Engineer: What surface does this minibinder cover on its target, a DUF3261 domain-containing protein from Wohlfahrtiimonas?

Analyst: A largely hydrophobic face of beta strands, bordered by loops and a stretch of helix. Everything said here about structures and binding comes from computation, not measurement.

Engineer: The target sequence is: MMKWLYTGILLMFLSGCAHPPKLAPTEFHLTQRLIAQLPAPKSHAPFHSQALITTAVRGHELSFMAMVTIQDHTLTLMALTPVGIRVFKTVYDGHTITTEQYLPNIPLPNMPEILGNFMLAHYDAQAWQGHLPETVHIHDAGLTRTLINDAHQTILTIEYVQNGRQKVPVQIHNEVLNYTLTLKNIQ

The starting binder, with 66 residues in three helices, is: SEEKVIEIIEAASIIIASAGADEETLKKLYDFLKKNYDKIEEALKGNPKAKKEFEEIIEILEEILS

In silico complex, binder last:
Amino acid sequence: MMKWLYTGILLMFLSGCAHPPKLAPTEFHLTQRLIAQLPAPKSHAPFHSQALITTAVRGHELSFMAMVTIQDHTLTLMALTPVGIRVFKTVYDGHTITTEQYLPNIPLPNMPEILGNFMLAHYDAQAWQGHLPETVHIHDAGLTRTLINDAHQTILTIEYVQNGRQKVPVQIHNEVLNYTLTLKNIQ
Amino acid sequence: SEEKVIEIIEAASIIIASAGADEETLKKLYDFLKKNYDKIEEALKGNPKAKKEFEEIIEILEEILS
């Protein structure tokens, strides 16, 4: 009788302790259930972007400056306050993400997700081949990019404006995780 | 010091703005700020603007995490 109770209790503990697997260092959540992998940090030529990122939270607007450089198979993202105080620098070499924190003892955000949003906005759909869940597809139409699942539900939308021959991202909206980023490109 | 505390408050805004829906990071930030609440308030007592900004950051975190 006692041995049967221990076996039953152990099975209940094993079932109750089932958590989602840990993400690999370069994986990020597109949704609570869908995981993507960062593509290689490549560019045809050295790339530089500087944008003011604004998000609205409960009627409050919060902003930061993002400076991104892609050179020599390395992506570097510097996050600054709008007045130019450095907060963190993240370096992605295609295998590891290393972060330098300039203000110690503050929790850092999920770096793969931040890099993932940037790369979703800036990289060709082909660069994402094999890096998205098989049920998720990129659809580009005019100045709009959407990530759509097999049920034709929109996961994430990126809006662009035309600037000469280039499209510049101005908004990222994740419908499932329910956040919106507005980008004001400075250069 | 007051300057370092102001930098922490401004960085907290960036963490909230960049976290998306990452409640784990926001919870850690909230716990850090609450643990140090009295020290932060004391450091800012001569700076009403920064004190108001700090209180708004706390309110935003409580709304998100509620």

How do they meet?

Analyst: The binder's first helix lies across target Leu62, Phe64 and Val87. Its second rests against the target loop around Pro107, and its third reaches target Val57, Arg58 and His60. Each step is compared with the baseline, the best design so far.

Engineer: What does G20F do, in the loop after the first helix?

Analyst: It is predicted to boost binding and becomes the baseline. Gly20 only grazes target Glu113 and Tyr179, whereas Phe20 packs against both, plus Ile114 and Leu181. The ring probably covers greasy surface that glycine leaves open. Binder Ala17 also gains a backbone hydrogen bond to target Thr55.

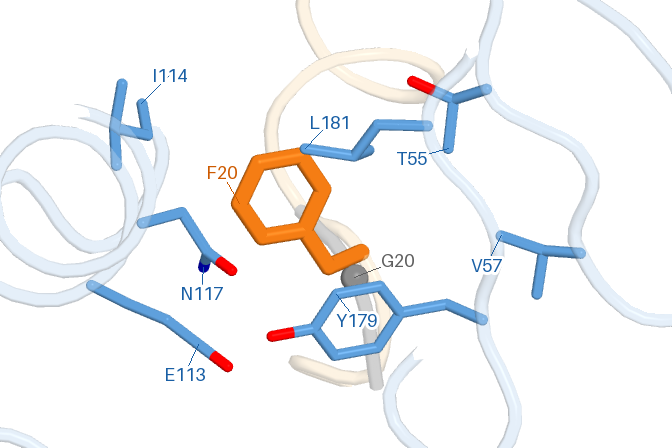
G20F among target Glu113, Ile114, Tyr179 and Leu181, with the old side chain gray, the new one orange and target residues blue. These views use one predicted model apiece and draw its polar contacts as dashes; the text goes by what most predictions agree on, which may be fewer bonds.

Engineer: And A17W+L65D, in the first and third helices?

Analyst: That is predicted to be severely damaging, and no reliable pose emerges. Ala17 sits against target Leu62 and Phe64, while binder Leu65 has no consistent target contact. Tryptophan may be too bulky, but aspartate could also disturb the binder's fold.

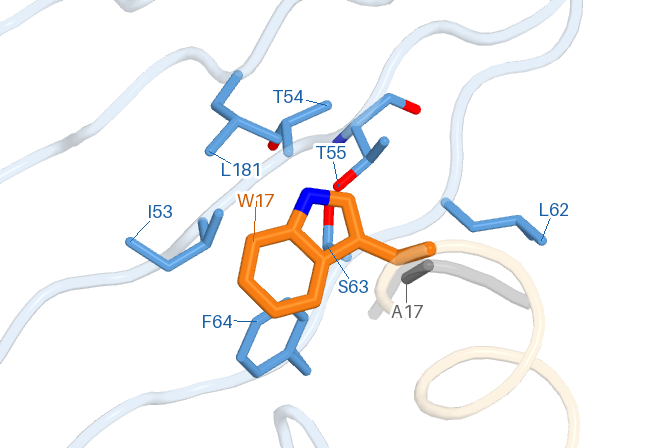
A17W laid onto the earlier design's pose, beside target Thr55, Leu62 and Phe64.

Engineer: What about A17S alone?

Analyst: It ranks lower. Ser17 keeps the backbone bond to target Thr55 and the contact with Phe64, but loses Leu62. A hydroxyl presumably suits this nonpolar spot less well than alanine's plain methyl group.

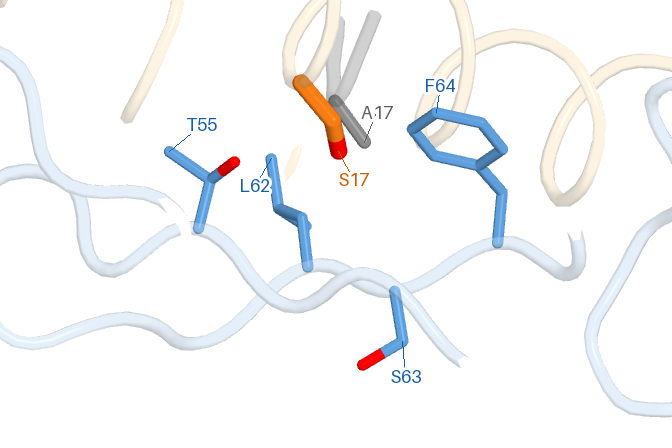
A17S with target Thr55, Leu62, Ser63 and Phe64.

Engineer: How does E10L+L29F fare, in the first and second helices?

Analyst: The pair is predicted to diminish binding. Leu10 brushes target Thr81, as glutamate does, and also Ile85. Phe29 adds target Ile106 to leucine's Pro107 contact. However, binder Ala17 loses its hydrogen bond and binder Phe32 leaves Ile106, so the extra bulk may unsettle the fit. Neither swap can be singled out.

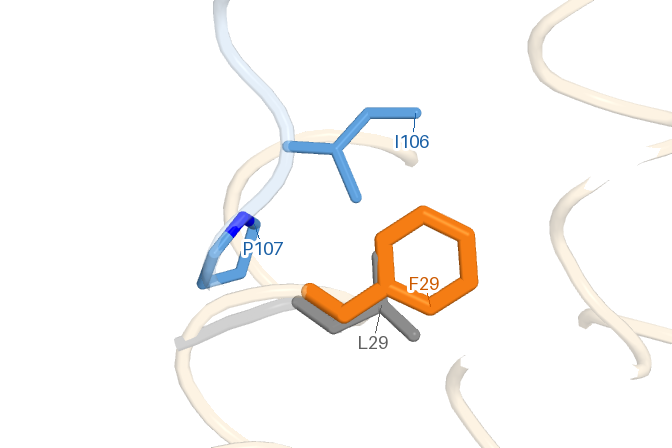
L29F next to target Ile106 and Pro107.

Engineer: What happens with E10Q?

Analyst: The ranking is essentially unchanged, so the baseline stays. Glutamine skims target Thr81 and Ile85, where glutamate skims Thr81. The negative charge seems dispensable at this edge of the interface.

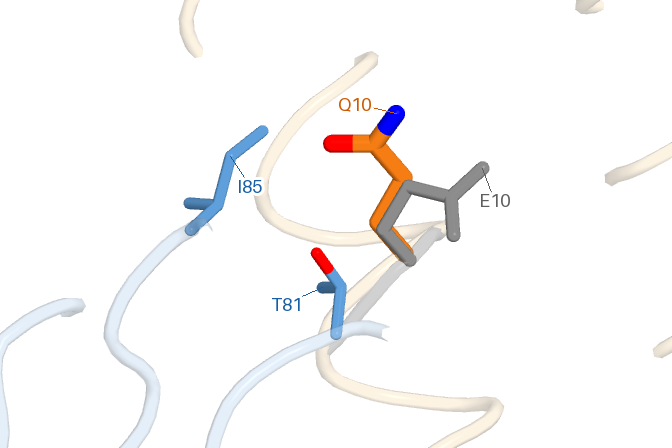
E10Q near target Thr81 and Ile85.

Engineer: And I6V, early in the first helix?

Analyst: It is predicted to be tolerated, without gain. Neither side chain keeps contact with the target, so trimming a carbon here leaves the interface much as it is.

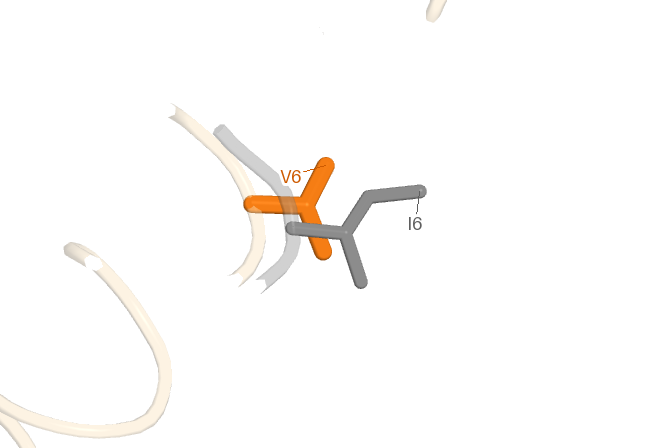
I6V, with no target residue close enough to draw.

Engineer: What comes of S13K+L26Y, in the first and second helices?

Analyst: Together they are predicted to be strongly advantageous, and both enter the baseline. Ser13 hardly reaches target Leu62, while Lys13 packs on it, plausibly through the hydrocarbon part of its side chain. Tyr26 lightly touches target Val57, where Leu26 has no lasting contact. Binder Phe20 also gains target Phe64, and binder Ala21 gains Tyr179. The loop may be better seated, but the credit belongs to the pair.

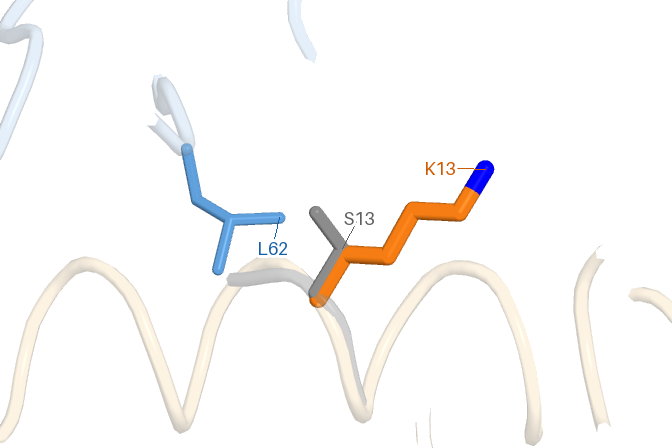
S13K beside target Leu62.

Engineer: How does A17R do?

Analyst: It ranks far lower, with no dependable pose. In the baseline, Ala17 nestles against target Leu62, Ser63 and Phe64 while its backbone bonds to Thr55. A long, charged side chain probably finds neither room nor enough water there.

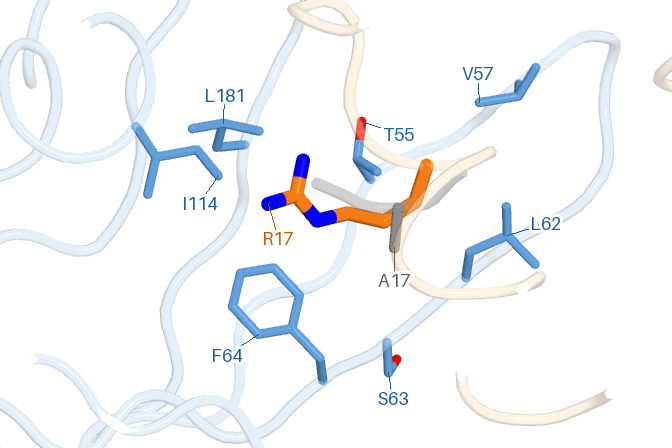
A17R with target Thr55, Leu62, Ser63 and Phe64.

Engineer: What about I8H+L29E?

Analyst: This step is predicted to diminish binding sharply. His8, in the first helix, packs on target Ile106, which Ile8 only grazes. Glu29 sits on target Pro107, whereas the baseline's Leu29 sits on Ile106. Binder Ile15 loses target Phe88 and Leu108. Polar groups may be poorly suited to this hydrophobic loop, though either swap could be responsible.

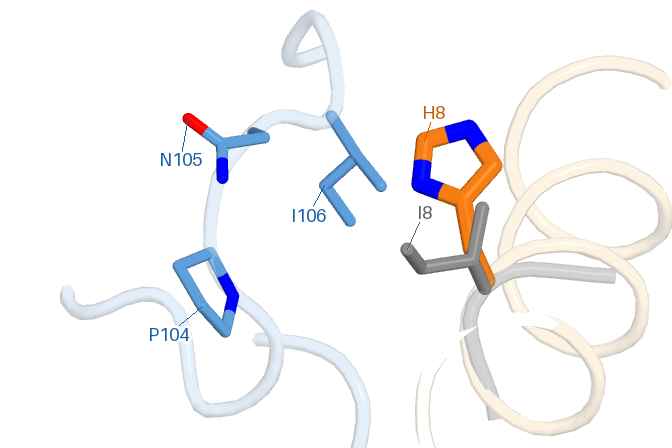
I8H beside target Pro104, Asn105 and Ile106.

Engineer: And E7K+F32N, in the first and second helices?

Analyst: The ranking holds about level, and neither is kept. Lys7 retains glutamate's contact with target Leu103 and adds Pro104. Asn32 keeps target Pro107 but gives up phenylalanine's contacts with Asn105 and Ile106. The ring seems inessential, unless the two swaps offset each other.

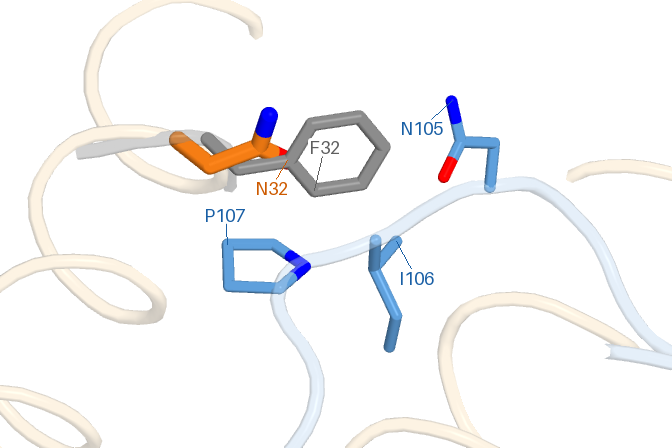
F32N near target Asn105, Ile106 and Pro107.

Engineer: What does S18A do, near the end of the first helix?

Analyst: Predicted binding stays about the same. Both residues pack on target Phe64, and alanine also reaches Pro109. Serine's hydroxyl appears unnecessary, but removing it brings no clear benefit.

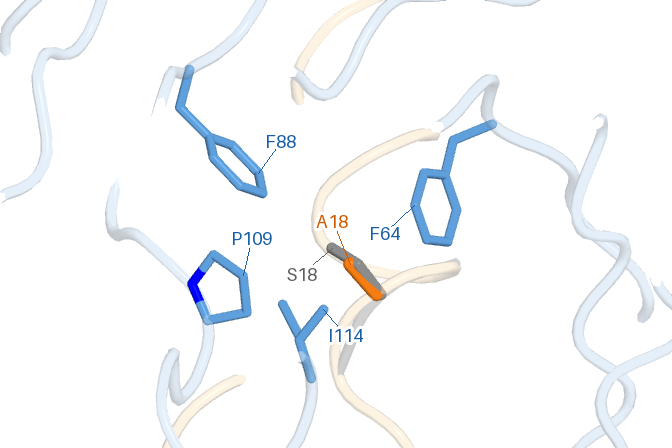
S18A among target Phe64, Phe88, Pro109 and Ile114.

Engineer: How about E10D+K13L?

Analyst: The combination is predicted to be tolerated, and the baseline stands. Asp10 loses glutamate's faint touch on target Thr81, and Leu13 meets target Leu62 more lightly than lysine does. This suggests that the earlier gain from S13K+L26Y does not hinge on lysine's charge.

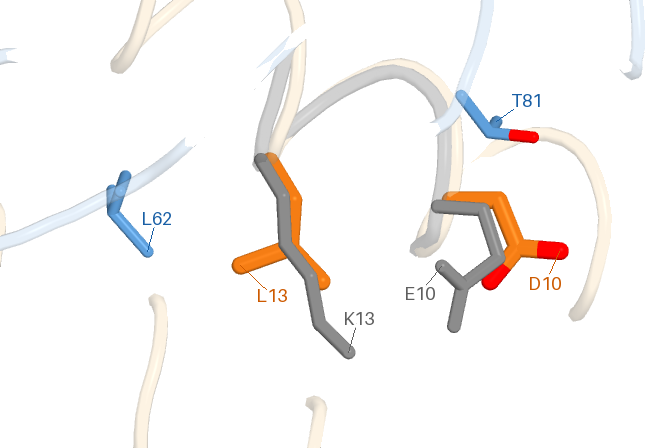
K13L and E10D with target Leu62 and Thr81.

Engineer: What happens with L29I?

Analyst: It ranks alongside the baseline. Isoleucine keeps leucine's contact with target Ile106 and adds Pro107, while binder Lys13 slips off target Leu62. A hydrophobic side chain of the same size seems to serve equally well.

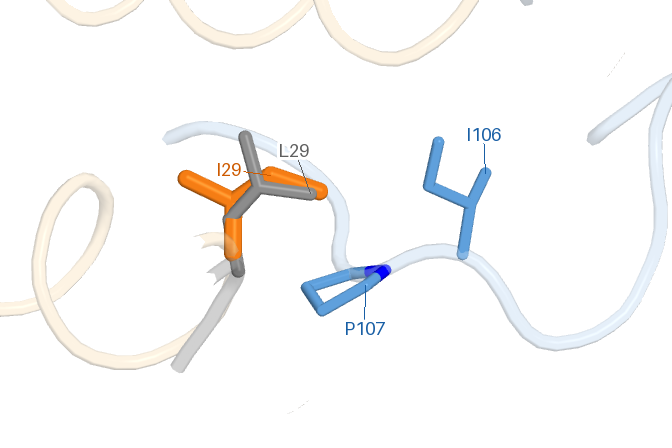
L29I against target Ile106 and Pro107.

Engineer: And E10A?

Analyst: The predicted effect is neutral. Alanine, like glutamate, only brushes target Thr81. Together with the glutamine and aspartate results, this suggests the position contributes little.

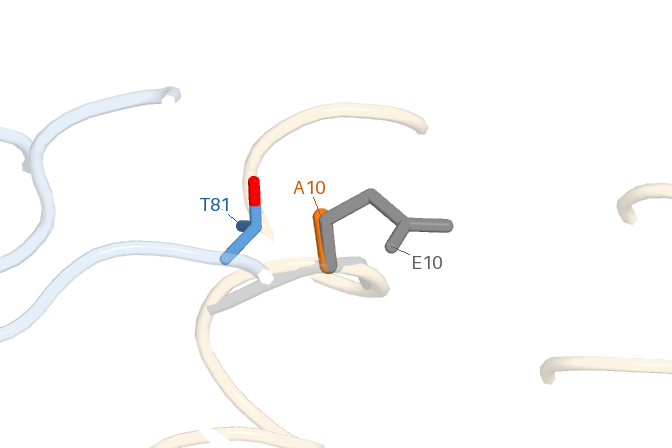
E10A near target Thr81.

Engineer: What is the outcome of A17I+F32L?

Analyst: It is predicted to be heavily damaging. Ile17 packs on target Thr55, Leu62, Ser63 and Phe64, but alanine's backbone hydrogen bond is gone. Leu32 keeps only Ile106 of phenylalanine's target partners. Binder Ile15 loses target Phe88 and Leu108, and binder Ser18 loses Phe64. The branched side chain may wedge the helix out of place. That fits the other swaps of Ala17, although this pair does not isolate it.

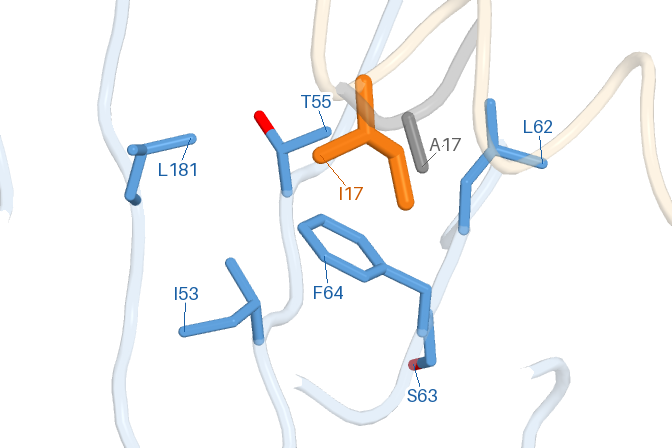
A17I among target Thr55, Leu62, Ser63 and Phe64.

Engineer: How does E7I+A21T fare?

Analyst: Its rank falls a long way. Ile7 packs on target Leu103 just as glutamate does. In the binder's loop, Thr21 contacts target Leu177 in place of alanine's Tyr179, and neighboring Phe20 loses target Phe64. A shifted loop is a plausible cause, but neither swap is seen alone.

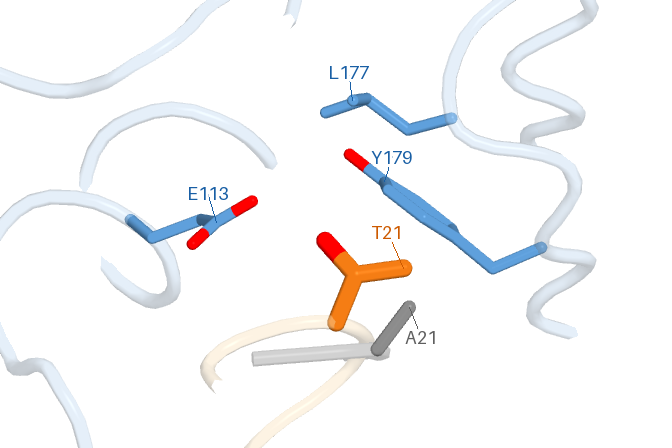
A21T near target Glu113, Leu177 and Tyr179.

Engineer: What about I14V, in the first helix?

Analyst: It is predicted to be advantageous and joins the baseline. Valine packs on target Phe64, Thr81 and Val87, exactly as isoleucine does, so the contacts do not explain the gain. The shorter side chain may simply fit more comfortably.

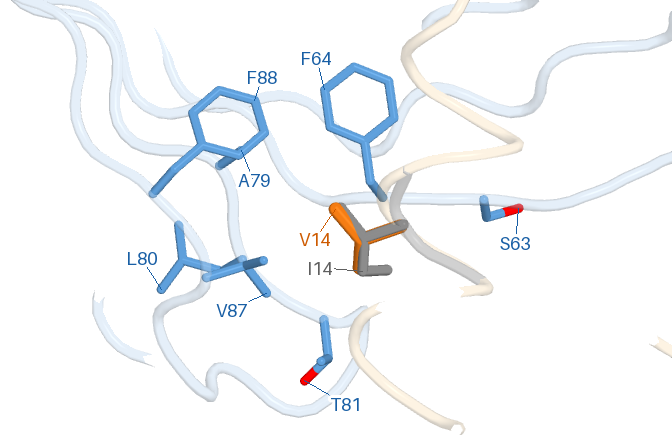
I14V with target Phe64, Thr81 and Val87.

Engineer: And E7D?

Analyst: It makes no appreciable difference to the ranking and is not kept. Aspartate still packs on target Leu103, so this contact apparently does not need glutamate's length.

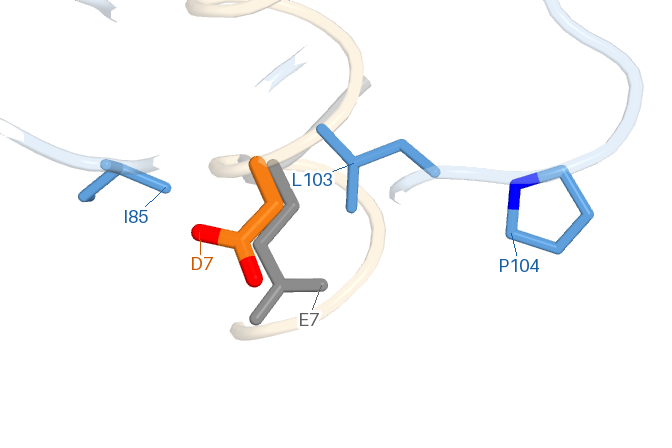
E7D near target Ile85, Leu103 and Pro104.

Engineer: Which design ranks highest overall?

Analyst: The one carrying S13K+I14V+G20F+L26Y, which ranks far above the start and has a confidently predicted interface. Its sequence is: SEEKVIEIIEAAKVIIASAFADEETYKKLYDFLKKNYDKIEEALKGNPKAKKEFEEIIEILEEILS

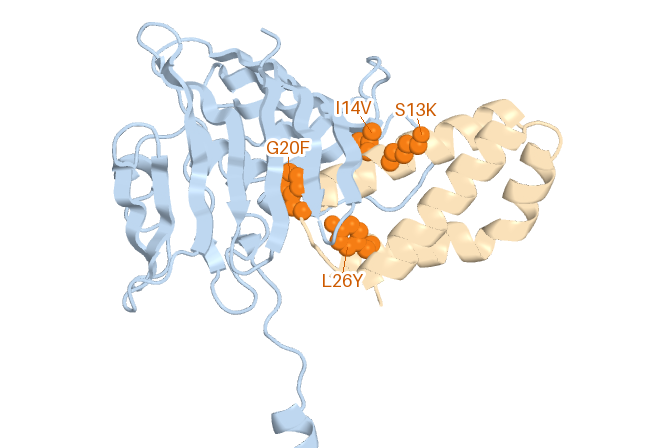
The final complex, with the target pale blue, the binder pale orange and side chains that differ from the start as orange spheres.

Engineer: So what does this target want from a binder?

Analyst: The predictions favor a closely fitted hydrophobic core around target Phe64. On the binder, that means valine at 14 against target Thr81 and Val87, and alanine at 17, its backbone bonded to target Thr55. At 20 they favor phenylalanine, reaching target Ile114, Tyr179 and Leu181. Serine or alanine serves at 18, and lysine at 13 with tyrosine at 26 is favored as a pair.

Binder Ile15, never swapped, packs on target Phe88, Ile106, Leu108 and Pro109, and leucine or isoleucine at binder position 29 suits the same loop. At the rim, binder Glu23 forms a modelled salt bridge with target Arg58, and binder Glu63 a hydrogen bond with target His60. Binder positions 6, 7 and 10 accept several swaps, though the pairs placing isoleucine at 7 or leucine at 10 rank lower.

Above all, the predictions argue against anything larger or more polar than alanine at binder position 17. With less certainty, since those swaps come in pairs, they also discourage histidine at 8, threonine at 21, and glutamate or phenylalanine at 29.